# Reading an antibody interface on a HEAT repeat protein

Our target is a HEAT repeat domain-containing protein from a Candidatus Melainabacteria bacterium: MLNQKDEEIRKKISIELCENLVYRLNPLQKKETKIGALIAIKNLIKESKINDPILENCLIDAIIDNDVEIRLLIHQIIKEIANPHIIELLKIKLNNDETNDSVKKEIEELLHSF

Our starting binder is an antibody Fv: VH: EVQLQQSGPELVKPGASVKMSCKASGYTFTTYRIHWVKQKPGQGLEWIGYILAYYDYTKYNEKFKGKATLTSDKSSSTAYMELSSLTSEDSAVYYCARDFHFKYWGQGTLVTVSA VL: DIVMTQSPATLSVTPGDRVSLSCRASQSVENALHWYRQKSHESPRLLIKYVRVLESGIPSRFSGSGSGSDFTLSINSVEPEDVGVYYCQNGLNFPFTFGSGTKLEIK

This is the structural model for those sequences.
Amino acid sequence: MLNQKDEEIRKKISIELCENLVYRLNPLQKKETKIGALIAIKNLIKESKINDPILENCLIDAIIDNDVEIRLLIHQIIKEIANPHIIELLKIKLNNDETNDSVKKEIEELLHSF
Amino acid sequence: EVQLQQSGPELVKPGASVKMSCKASGYTFTTYRIHWVKQKPGQGLEWIGYILAYYDYTKYNEKFKGKATLTSDKSSSTAYMELSSLTSEDSAVYYCARDFHFKYWGQGTLVTVSA
Amino acid sequence: DIVMTQSPATLSVTPGDRVSLSCRASQSVENALHWYRQKSHESPRLLIKYVRVLESGIPSRFSGSGSGSDFTLSINSVEPEDVGVYYCQNGLNFPFTFGSGTKLEIK
């Protein structure tokens, strides 16, 4: 249970992370930069127990990355979150015409792991 | 599916205020930013700011601080922008658009400031 | 603020022409550069995100190139429906900024 000061700090961190994350995870970003950002997010979730819909939206938007290693790292982070909101976002991504079939298969497997 | 429906045109006098709306549908309104963009007649686009309804958080272009106020109503999935102390420089079409790269735009709200 | 400079201001072409529209940023926007087309009396439409990724439903005659601070939108065979104003956008840092636009006309 977070007190009011911790909630305000958590909100600010989530907003700033999301803004930075969109940039760090764009399709043309260097793989090393993407990995660094994802590791930082994973550690933040684990250590600070941040569980925020804005962060979840950013992660899900990046789940269609062309690099399988990036996609799998995102899957690890999503499993750490595993809440109704991220599950709904995964289902939306599964039905999106922009999502290729191999990525859809990965999302189906991820959904079954819950 | 994702749609942003904006309120109709406004004809207003200098010194007044106007409040326009942007109703979202087809997605979870509170968890994506709604951005606002100004376009004066025959001119380009200026980013005003955004609102993130989940936190009631706003970010403004410094140029529009004190001019524009962004609010939202979560229950109706509607974002609002109020423009204050209107002058002829505020006559423009105002768009709302959704995060991250503006794929989804409203149809625009024309504001005409006329004496 | 990052200033986005587009050239030319107006481009008059014949259908079938190959055209290139320039966008330069006053400082690097890395790969966070997006392109829009706005037809008369319409809202802008996203064409290309992240320099060269075509948005869904955009014809393959459109392409983007460049990096850092110097970017190009190309149309390899202009069609009459391509008439409009094209804007590039800094999507890296707030405030987001747009170029002044290139008006594409059919002669």

The site is largely helical. The heavy chain (HC) covers target Ile15, Glu19 and the stretch from Asp52 to Asp61, while the light chain (LC) meets Tyr23 and the loop from Asn26 to Leu28. Binder residues always carry HC or LC, untagged residues are the target's, and numbering is sequential along each chain.

Every structure and change in binding you will meet is predicted, not measured. We compare each design with the best so far, the parent.

## 1. HC L52F, HC Y57M and LC R52K

We begin with three replacements. HC Leu52 rests against Ile15 and Ile54, HC Tyr57 against Ile15, and LC Arg52 against Leu28.

Predicted affinity falls sharply. No reliable pose emerges, so we have no new contacts to inspect. Reshaping two neighbours of Ile15 may spoil a close fit, but we cannot apportion the blame.

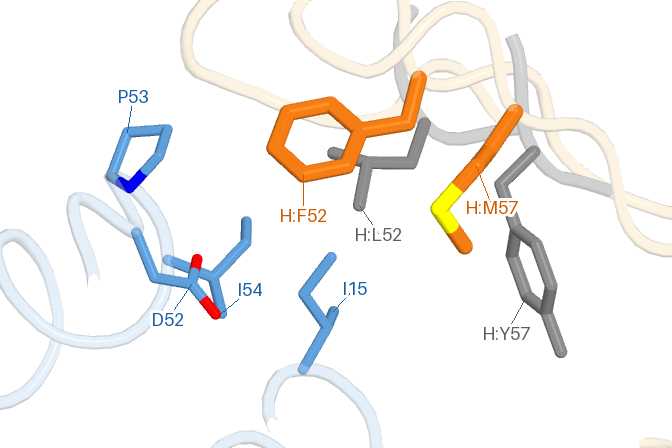
HC L52F and Y57M near Ile15 and Ile54, with old side chains gray, new ones orange and target residues blue. Throughout, dashed lines are the polar contacts of just the one model drawn; the text goes by what most predictions agree on, which may be fewer bonds.

## 2. HC T28I and LC R52L

HC Thr28, in CDR-H1, makes no steady contact, while LC Arg52, in CDR-L2, lies on Leu28.

The pair is predicted to impair binding. Yet HC Ile28 reaches Glu88, Leu89 and Ile92, and LC Leu52 still touches Leu28. These contacts do not explain the loss.

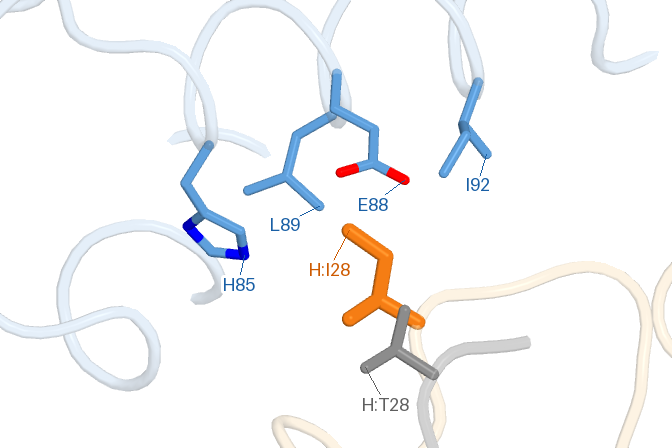
HC T28I beside His85, Glu88, Leu89 and Ile92.

## 3. HC F100P and LC N31K

Now consider CDR-H3, where HC Phe100 spans Val22, Cys58 and Asp61. LC Asn31 sits against Leu28.

Predicted affinity is lower. HC Pro100 retains only Val22, and although LC Lys31 still meets Leu28, LC Val51 and LC Leu92 lose their contacts. Proline probably cannot cover what the aromatic ring covers, though the lysine may contribute.

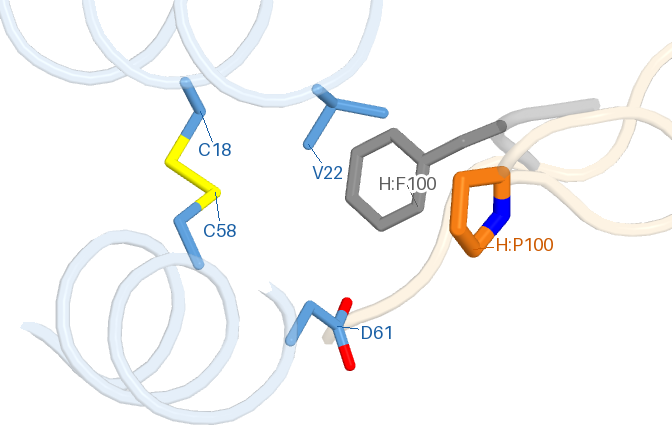
HC F100P with Cys18, Val22, Cys58 and Asp61.

## 4. LC K49W and LC Y50N

LC Lys49, a framework residue, just grazes Glu98. Next door, LC Tyr50 lies across Asn26 and Pro27.

Predicted affinity falls steeply, and the complex cannot be placed with confidence. Aromatic rings stack well on proline, so losing the tyrosine may matter; so may forcing tryptophan in beside it.

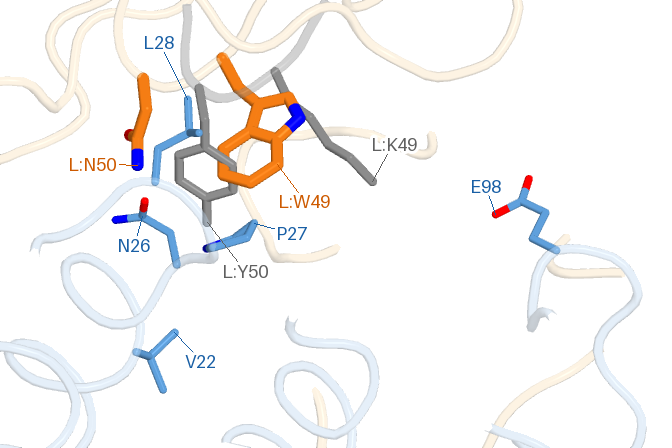
LC Y50N and K49W with Asn26, Pro27, Leu28 and Glu98.

## 5. LC L92E

Here is a single replacement, in CDR-L3, where LC Leu92 leans on Tyr23.

It is predicted to impair binding. The glutamate hardly reaches Tyr23, and a new contact from LC Ala32 does not compensate. The ring seems to prefer a nonpolar neighbour to a carboxylate that needs water.

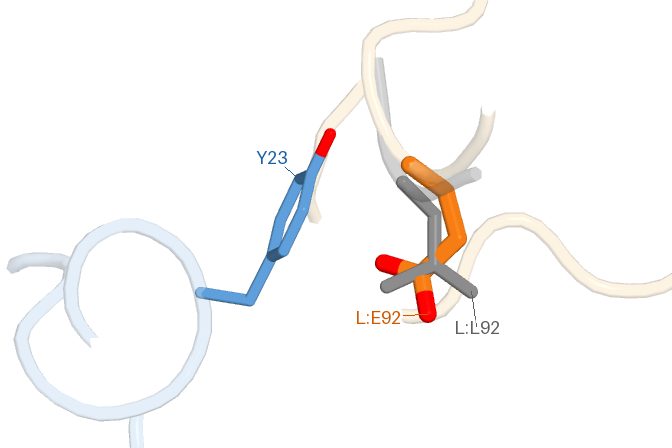
LC L92E next to Tyr23.

## 6. LC R52Y

We return to LC Arg52 and its contact with Leu28, this time changing nothing else.

Predicted affinity is essentially unchanged, so the parent stays. Tyrosine also lies on Leu28, suggesting that its ring can stand in for arginine's long chain and that the charge is dispensable.

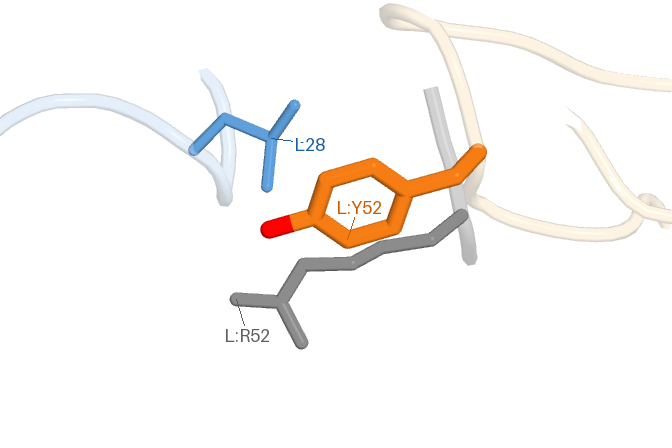
LC R52Y next to Leu28.

## 7. HC T28W, HC T31V and HC Y32N

All three replacements fall in CDR-H1. HC Thr28 has no regular partner, HC Thr31 touches Pro53 and hydrogen-bonds to Asn57, and HC Tyr32 rests against Asn57.

Predicted affinity rises, and this becomes the parent. HC Trp28 spreads over His85, Glu88, Leu89 and Ile92. HC Val31 keeps the backbone hydrogen bond to Asn57 and contacts both Pro53 and Ile54, while HC Asn32 supplies another hydrogen bond to Asn57. The loop plausibly buries more nonpolar surface while keeping Asn57 satisfied, but the credit belongs to the group.

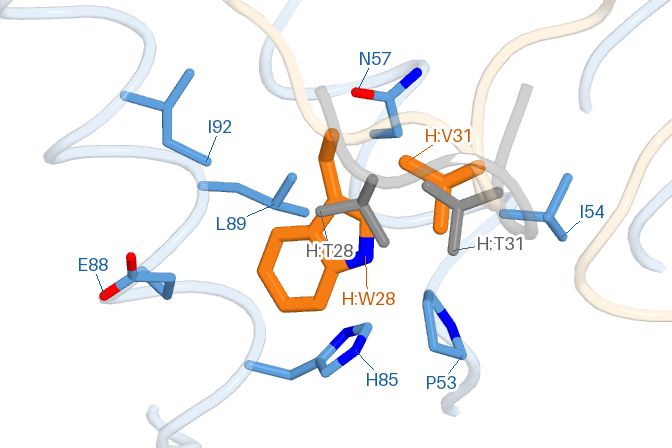
HC T31V and T28W with Pro53, Ile54, Asn57, His85, Leu89 and Ile92.

## 8. HC T30S, HC R33Y and LC R52Y

HC Thr30 only brushes Ile54, and LC Arg52 lies on Leu28. HC Arg33 forms a salt bridge with Glu19 and a hydrogen bond to the backbone of Ile15.

Predicted affinity is much lower. HC Tyr33 touches Cys18 and makes neither polar interaction, although HC Lys59 now pairs with Glu19. Since HC Ser30 still brushes Ile54 and LC R52Y alone was neutral, losing HC Arg33 is the likeliest cause.

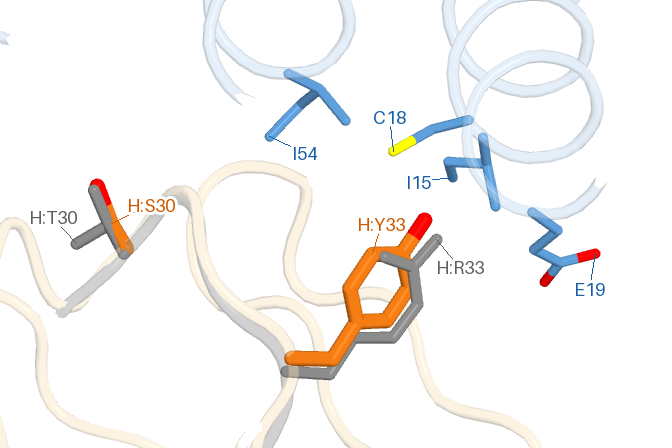
HC R33Y and T30S with Ile15, Cys18, Glu19 and Ile54.

## 9. HC R33G, HC Y55M and HC F100V

Each heavy-chain CDR receives one replacement. HC Arg33 holds Glu19; HC Tyr55 lies along Lys11, Ile15 and Ile54 and hydrogen-bonds to Asp52; HC Phe100 now covers Glu19 and Val22.

The combination is predicted to impair binding severely, leaving no trustworthy pose. A charge, a hydroxyl and two rings disappear together, and any of these losses could matter.

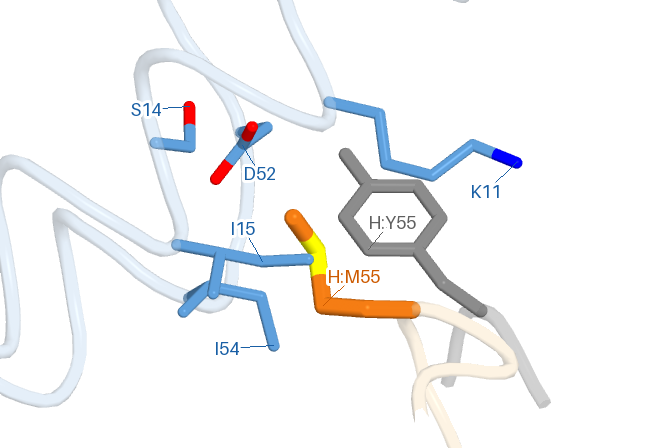
HC Y55M, laid onto the parent's pose, with Lys11, Ile15, Asp52 and Ile54.

## 10. LC A32V and LC F94Y

In the parent, LC Ala32 touches Tyr23, and LC Phe94 sits against Glu19.

This design is predicted to improve binding, and we carry both replacements forward. LC Tyr94 keeps the ring contact and adds a hydrogen bond to Glu19, while LC Val32 offers Tyr23 a larger nonpolar surface. Either small addition, or both, could account for the gain.

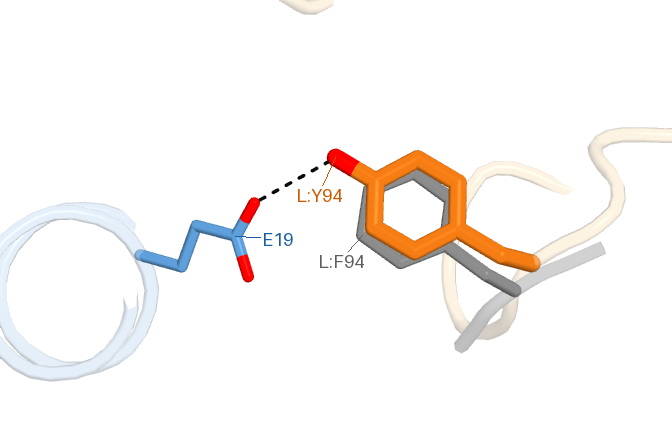
LC F94Y beside Glu19.

## 11. HC F100L and LC R52L

Leucine replaces both HC Phe100, which covers Glu19 and Val22, and LC Arg52, which meets Leu28.

Predicted affinity falls a long way. HC Leu100 reaches only Val22. LC Leu52 stays on Leu28, but LC Tyr50 loses touch with it. A smaller side chain at HC 100 may again cover too little, yet LC R52L also features in design 2, so both remain suspects.

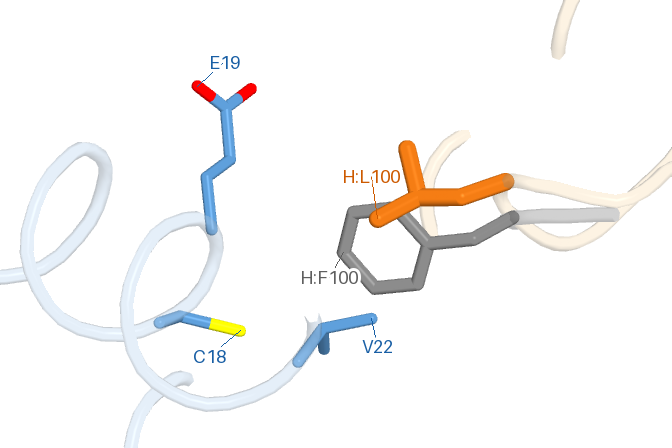
HC F100L with Cys18, Glu19 and Val22.

## 12. HC T30H, HC R33E and HC Y57H

HC Thr30 skims Ile54, HC Arg33 pairs with Glu19, and HC Tyr57 rests on Ile15.

Predicted affinity is far lower, and the modelling settles on no dependable pose. Glutamate at HC 33 would turn attraction to Glu19 into repulsion. That is a plausible cause, although the histidines are not tested separately.

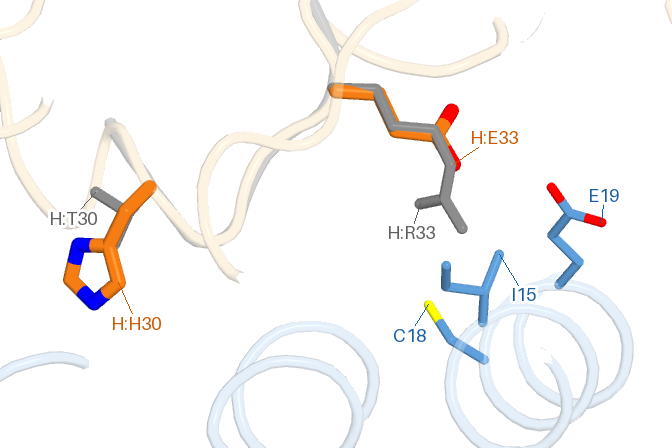
HC R33E and T30H, laid onto the parent's pose, with Ile15, Cys18 and Glu19.

## 13. HC Y54W, LC Y50V and LC R52N

HC Tyr54 covers Pro53 and Ile54. LC Tyr50 spans Asn26, Pro27 and Leu28, with LC Arg52 also on Leu28.

Together, these replacements are predicted to impair binding greatly. HC Trp54 keeps both partners, but LC Val50 holds only Pro27, and LC Asn52 makes no lasting contact. The shorter side chains probably leave the target's loop poorly covered.

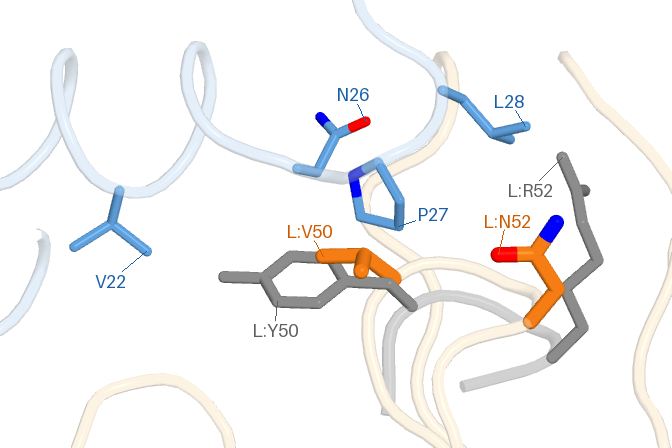
LC Y50V and R52N with Val22, Asn26, Pro27 and Leu28.

## 14. HC W28I

HC Trp28 lies across His85, Glu88, Leu89 and Ile92, and isoleucine takes its place.

Predicted affinity is higher, giving us a new parent. HC Ile28 gives up His85 but keeps the other three. Contacts alone do not explain the gain; perhaps a compact, branched side chain fits this helix more comfortably. Think back to design 2: LC R52L now looks the likelier culprit there, although the surrounding CDR-H1 differs.

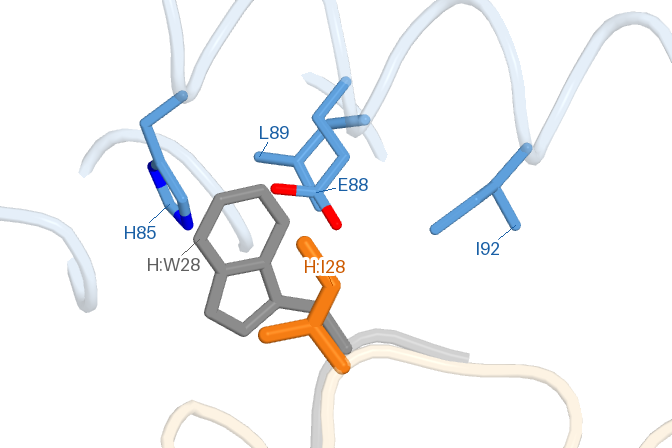
HC W28I with His85, Glu88, Leu89 and Ile92.

## 15. LC V51L

LC Val51, in CDR-L2, is another neighbour of Leu28.

Predicted affinity holds about level, and we keep the parent. LC Leu51 still touches Leu28, which gains LC Val53 as a partner but loses LC Tyr50, and HC Tyr55 loses its hydrogen bond to Asp52. The extra carbon appears to redistribute contacts without net benefit.

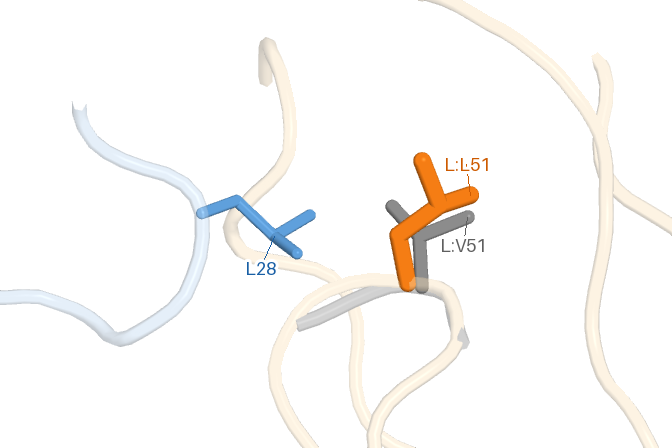
LC V51L next to Leu28.

## What this target wants

The best is design 14, which carries HC T28I, T31V and Y32N with LC A32V and F94Y: VH: EVQLQQSGPELVKPGASVKMSCKASGYIFTVNRIHWVKQKPGQGLEWIGYILAYYDYTKYNEKFKGKATLTSDKSSSTAYMELSSLTSEDSAVYYCARDFHFKYWGQGTLVTVSA VL: DIVMTQSPATLSVTPGDRVSLSCRASQSVENVLHWYRQKSHESPRLLIKYVRVLESGIPSRFSGSGSGSDFTLSINSVEPEDVGVYYCQNGLNYPFTFGSGTKLEIK

Its interface is confidently modelled, and its predicted affinity is far higher than at the start.

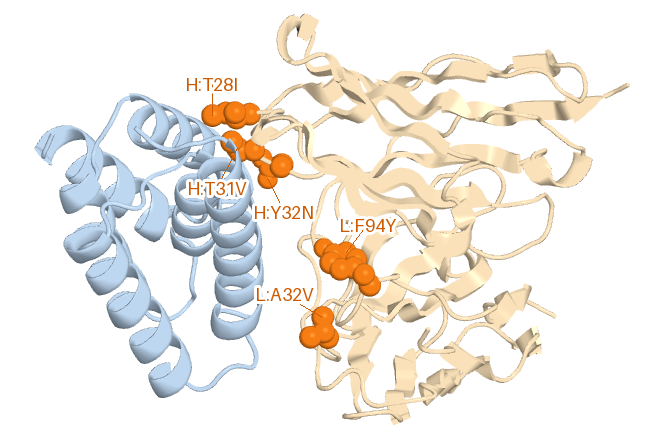
The final complex, target pale blue and binder pale orange, with side chains that differ from the start as orange spheres.

So what do the predictions favor? At Glu19, they favor a positive charge from HC Arg33, a hydroxyl from LC Tyr94, and the ring of HC Phe100, which also covers Val22. In CDR-H1, they favor isoleucine over tryptophan at HC 28, against Leu89 and Ile92, and, as part of a group, HC Val31 on Pro53 and Ile54 with HC Asn32 bonding to Asn57. HC Leu52 and the CDR-H2 tyrosines stay around Ile15 and Ile54.

On the light-chain side, they favor nonpolar LC Val32 and LC Leu92 beside Tyr23, aromatic LC Tyr50 over Pro27, and arginine or tyrosine at LC 52 against Leu28.

They disfavor glutamate at LC 92, and every design that removes HC Arg33 or shrinks HC Phe100 or LC Tyr50, though those replacements always come with others. Keep the charge pair and the broad rings, and look for predicted gains in small adjustments of fit around them.